# Mutating a minibinder against a GYD domain-containing protein

The target is a GYD domain-containing protein from a Planctomycetales bacterium.

Target sequence: MVRFLSLISFTDQGIRDVAKSIDRAEAFRADVESKGGKVLSQYWGIGSVDGCVTFECPDDVTAASLLLSLGKNDNVRTSSTRIFTAEEFAAAVKTT

Starting binder sequence: SEEEEERRALIAQIKAVLREAAEFHSPEDLERRRESVERMEVDDLRTMLKGVRNFLRRQLAKRAAEEAQ

Nothing here is measured in a laboratory: structures and outcomes alike are computed.

## The face along target E26, A30 and S34

The first mutant changes G to S at position 51, in the binder's third helix, and the predicted verdict is improved binding. Glycine only grazes target A30 and S34, whereas serine rests against A30. A small side chain plausibly fills space that glycine leaves empty, and may also steady the helix. This mutant becomes the parent, the design on which further mutations are made.

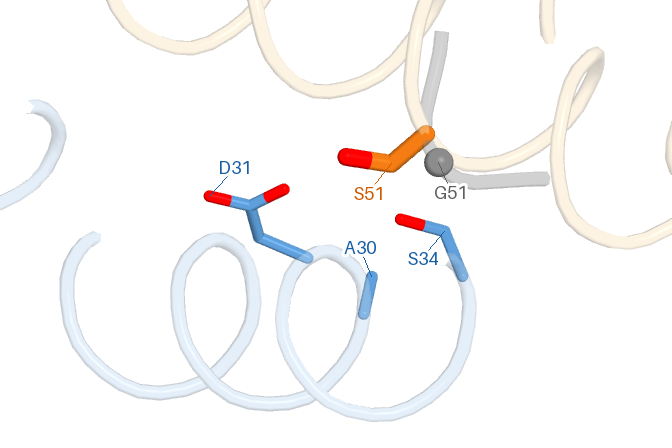
G to S at position 51 near target A30, D31 and S34, with the old residue gray, the new one orange and the target's residues blue. Here and below, any dashes link polar atoms that lie close in one sampled model; the text goes by what most predictions agree on, which may be fewer bonds.

The next mutant combines R to Y at position 32, in the second helix, with N to Q at position 54, in the third, and predicted affinity rises. Tyrosine still lies against target E26, giving up arginine's salt bridge to it but also escaping the like charge of target R29. Glutamine, one carbon longer than asparagine, turns a glancing touch on target S34 into packing and a backbone hydrogen bond. Either mutation could supply the gain, and both pass into the new parent.

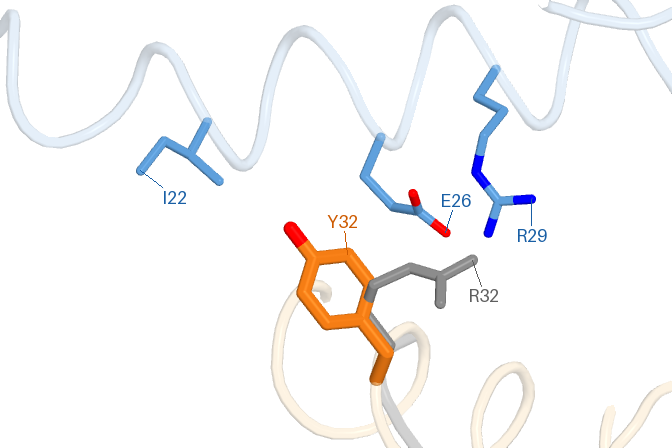
R to Y at position 32, with target I22, E26 and R29.

When you change M to Y at position 48, in the third helix, predicted affinity holds. Both side chains cover target E26, A27 and A30, and tyrosine adds a hydrogen bond to E26. That bond may merely replace one made with water. The parent keeps M48.

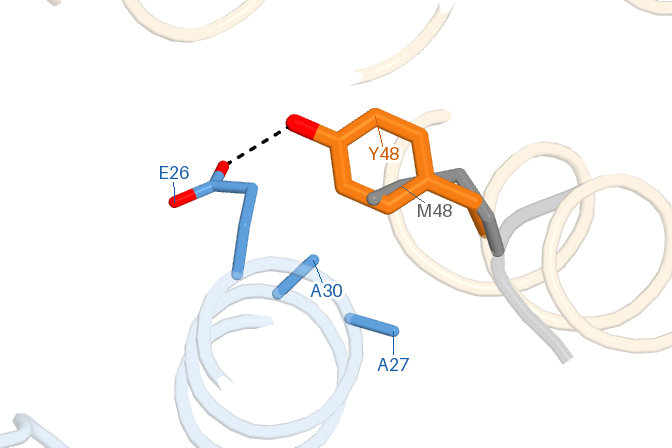
M to Y at position 48, with target E26, A27 and A30.

Carrying Y to R at position 32 and T to R at position 47, the binder is predicted to match the parent. R32 recovers its salt bridge to target E26, along with its awkward proximity to target R29. In the third helix, T47 has no steady partner, while arginine reaches the backbone of target S69. The new bonds bring no net benefit, and neither mutation is kept.

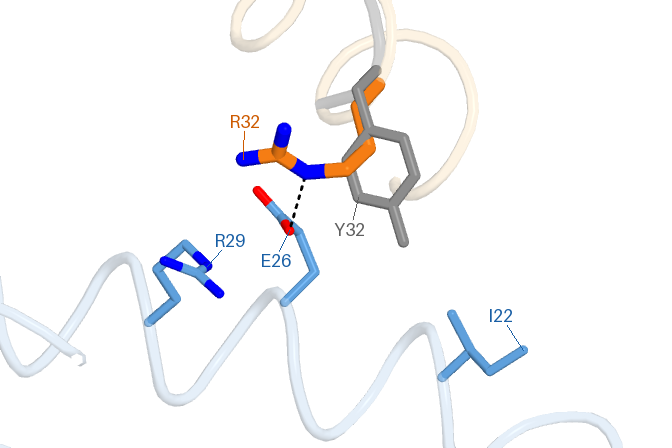
Y to R at position 32, with target I22, E26 and R29.

The mutant pairing Y to R at position 32 with V to R at position 52 is predicted to bind worse. R32 behaves as before. V52, in the third helix, makes no lasting contact, but arginine there hydrogen-bonds to the backbone of target A30 and forms a salt bridge with target E33. Meanwhile binder R33 loses its packing on A30, so the newcomer may be crowding a residue that already serves this patch. The parent stands.

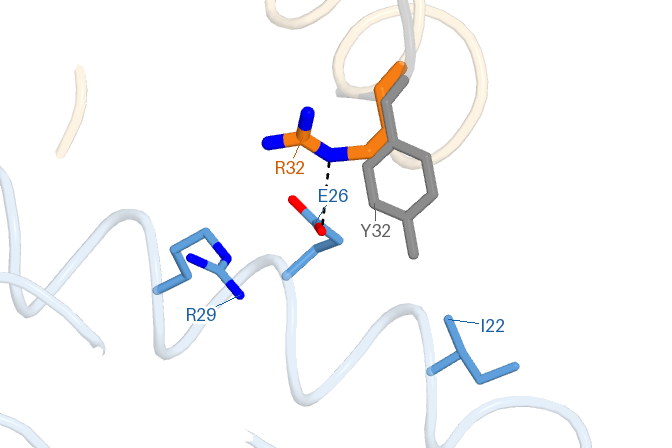
Y to R at position 32 in the mutant also carrying R52, with target I22, E26 and R29.

## The acidic side chains of target D23, E26 and E33

For R to Q at position 33, in the second helix, the predicted verdict is greatly reduced binding. Arginine lies on target A30 and forms salt bridges with target E26 and E33. Glutamine offers only a hydrogen bond to E26. Being shorter and neutral, it apparently cannot link the two acids, a role that seems to outweigh any repulsion from target R29. R33 stays.

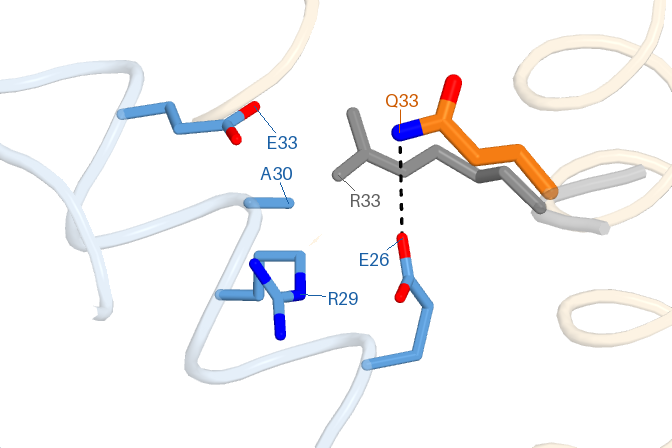
R to Q at position 33, with target E26, R29, A30 and E33.

With Y to F at position 32 and R to L at position 39, both in the second helix, predicted affinity falls sharply. Phenylalanine meets target E26 much as tyrosine does. Leucine still touches target D23, and its backbone hydrogen-bonds to target K20, but arginine's salt bridge to D23 is gone. That loss is the likelier cause, although the pair cannot prove it. Both mutations are dropped.

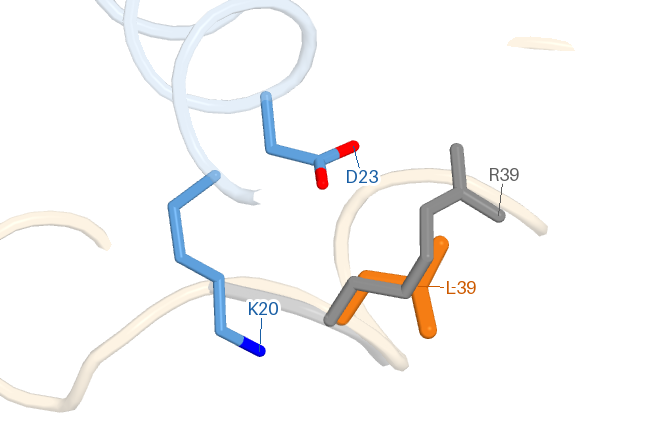
R to L at position 39, with target K20 and D23.

When you introduce R to L at position 33 and Q to Y at position 54, predicted affinity drops steeply. No reliable placement of the binder emerges, so the new contacts are unknown. Leucine cannot reproduce arginine's salt bridges to target E26 and E33, and a rigid ring may not fit where glutamine meets target S34. The parent is unchanged.

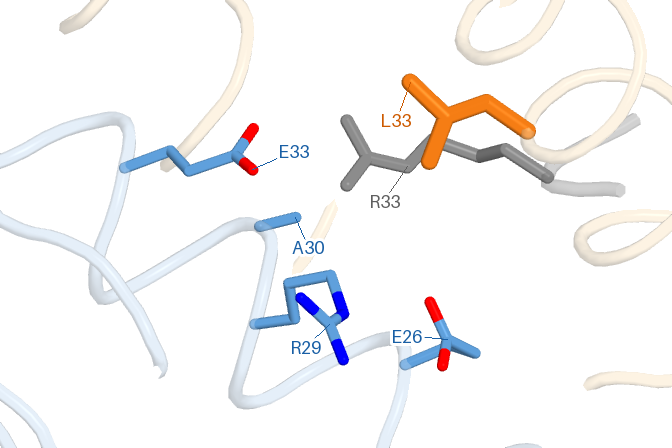
R to L at position 33, with target E26, R29, A30 and E33.

Carrying M to E at position 40 and Q to M at position 54, the binder is predicted to be severely impaired. Again its position on the target is uncertain. In the parent, M40 sits in the loop between the second and third helices, against target D23, E26 and A27, where a glutamate would probably be repelled by the acids. Methionine at 54, for its part, lacks the amide that can bond to target S34. Neither is retained.

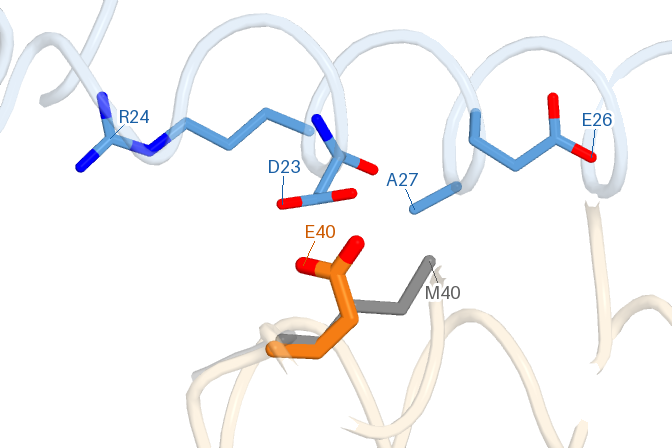
M to E at position 40, laid onto the parent's pose, with target D23, R24, E26 and A27.

## The rim at target S69 and the region around the binder's loop

The mutant with T to R at position 47 alone is predicted to bind about as well as the parent. Arginine again reaches the backbone of target S69, where threonine has no steady contact. Fixing a long, flexible side chain may cost as much as the hydrogen bond returns, and T47 stays. Since the earlier pairing with R32 is also neutral, arginine and tyrosine look roughly interchangeable at position 32.

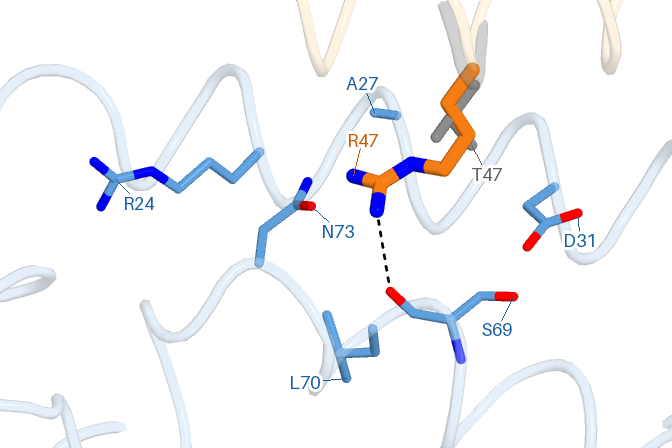
T to R at position 47, with target R24, A27, D31, S69, L70 and N73.

For R to Y at position 33 together with E to F at position 41, the predicted verdict is much weaker binding. The complex is too uncertain to show new contacts. In the parent, loop residue E41 rests on target K20 and forms a salt bridge with target R24, despite the nearby acid of target D17. Both mutations remove charges that complement the target, though losing R33 could suffice alone. The pair is discarded.

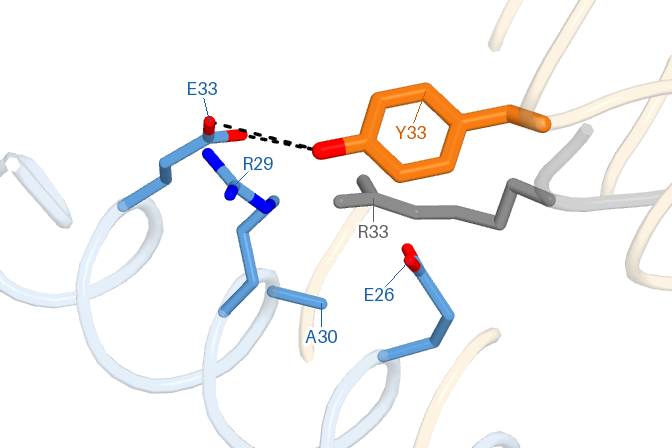
R to Y at position 33, with target E26, R29, A30 and E33.

With S to A at position 36 and M to F at position 40, predicted affinity plunges. No dependable binding arrangement is found. In the parent's second helix, S36 hydrogen-bonds to target D23 and nestles against target E26. Alanine lacks the hydroxyl for that bond, while phenylalanine may be too stiff for methionine's place beside it. Their separate costs are unknown, and the parent stands.

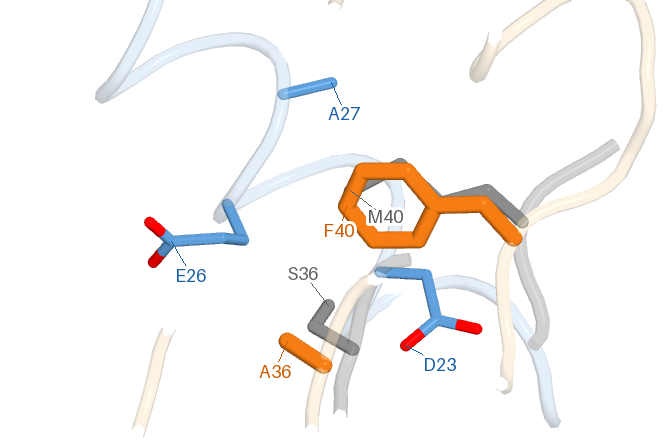
S to A at position 36 and M to F at position 40, with target D23, E26 and A27.

When you put in S to K at position 36 and R to K at position 39, predicted affinity falls a long way. K36 forms a salt bridge with target D23 in place of serine's hydrogen bond, but K39 scarcely reaches the acid that arginine held. Binder M40 and M48 also lose contact with target A27. Positive charge alone is evidently not enough, and side-chain shape probably matters too. Neither lysine is kept.

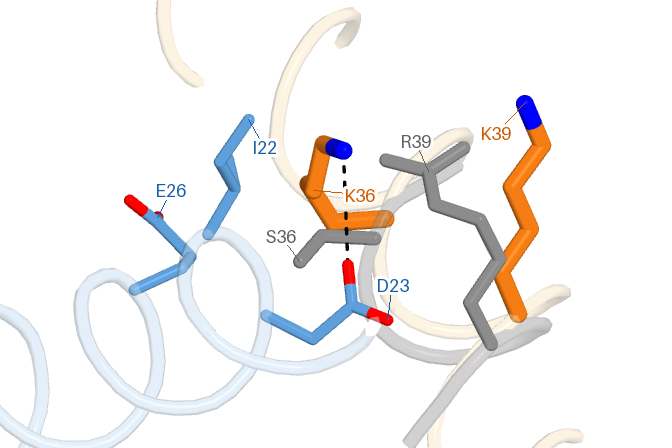
S to K at position 36 and R to K at position 39, with target I22, D23 and E26.

## Target R24, A27 and the adjoining acidic patch

Carrying Y to R at position 32 and D to L at position 44, the binder is improved in predicted binding. R32 regains its salt bridge to target E26. Early in the third helix, D44 touches only target A27, whereas leucine packs against both A27 and target R24. A nonpolar side chain should suit alanine's methyl group and arginine's hydrocarbon stem. Leucine is the likelier contributor, given the apparent tolerance at position 32, but it is not tested alone. This mutant becomes the parent.

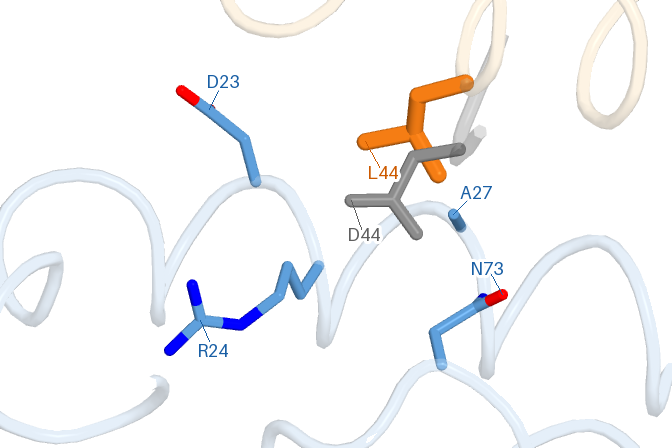
D to L at position 44, with target D23, R24, A27 and N73.

On this parent, the mutant with R to Q at position 33 is predicted to bind far worse. Glutamine touches target E26, but the salt bridges to E26 and E33 disappear, as does the packing on target A30. Having arginine next door at binder position 32 does not compensate, so R33 stays.

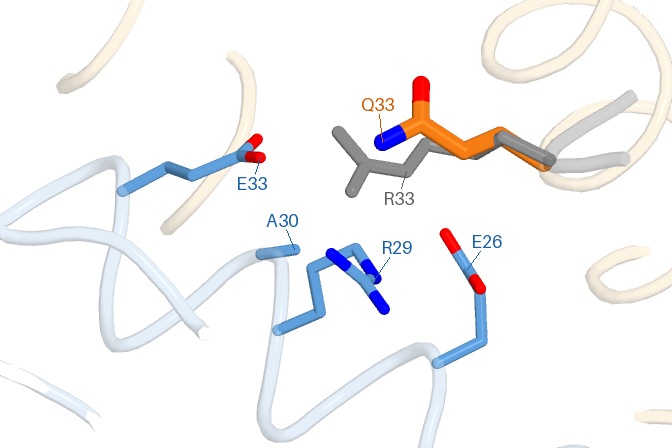
R to Q at position 33 in the L44 background, with target E26, R29, A30 and E33.

For E to A at position 20 combined with R to Q at position 33, the predicted verdict is a large loss of binding. Position 20, in the binder's first helix, has no steady target contact with either side chain. Q33 again forfeits arginine's salt bridges, and binder M48 slips off target E26 and A27. The mutation at 33 is enough to explain the result, and the pair is dropped.

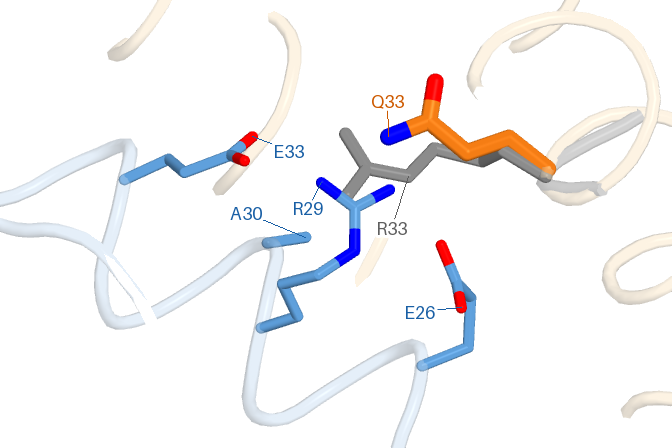
R to Q at position 33 in the mutant also carrying A20, with target E26, R29, A30 and E33.

## What the target asks of a binder

The best design is the parent that gains L44. It differs from the start by D to L at position 44, G to S at position 51 and N to Q at position 54, with position 32 back at arginine. It is predicted to bind far better than the starting design, through a confidently modelled interface.

Final binder sequence: SEEEEERRALIAQIKAVLREAAEFHSPEDLERRRESVERMEVDLLRTMLKSVRQFLRRQLAKRAAEEAQ

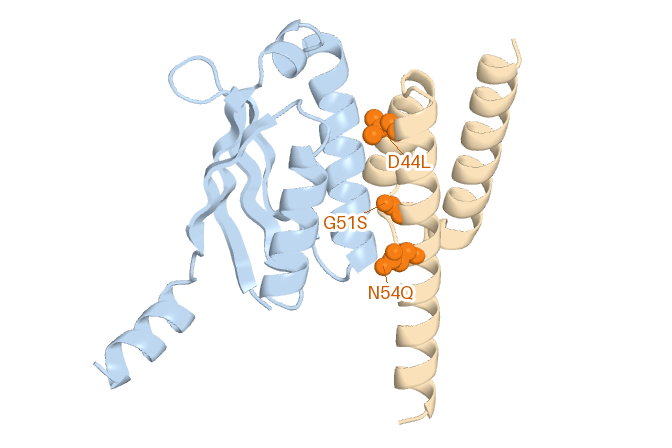
The final complex, with the target pale blue, the binder pale orange and side chains that differ from the start as orange spheres.

The predictions favor, most clearly, arginine at binder position 33, spanning target E26 and E33. They also favor a small hydrogen-bonding residue at 36 and arginine at 39, both facing target D23, with methionine at 40 alongside and glutamate at 41 near target K20 and R24. The evidence for these four comes only from paired mutations.

Along the binder's third helix, the predictions favor close packing: leucine at 44 on target R24 and A27, methionine or tyrosine at 48 over target A27 and A30, serine at 51 against A30, and glutamine at 54 reaching the backbone of target S34. Position 32 accepts arginine or tyrosine, and arginine at 47 adds nothing.

The changes to avoid, on these predictions, are removing the charge at 33 and, less certainly, placing an acid or a ring at 40, swapping in lysines at 36 and 39, or crowding R33 with an arginine at 52.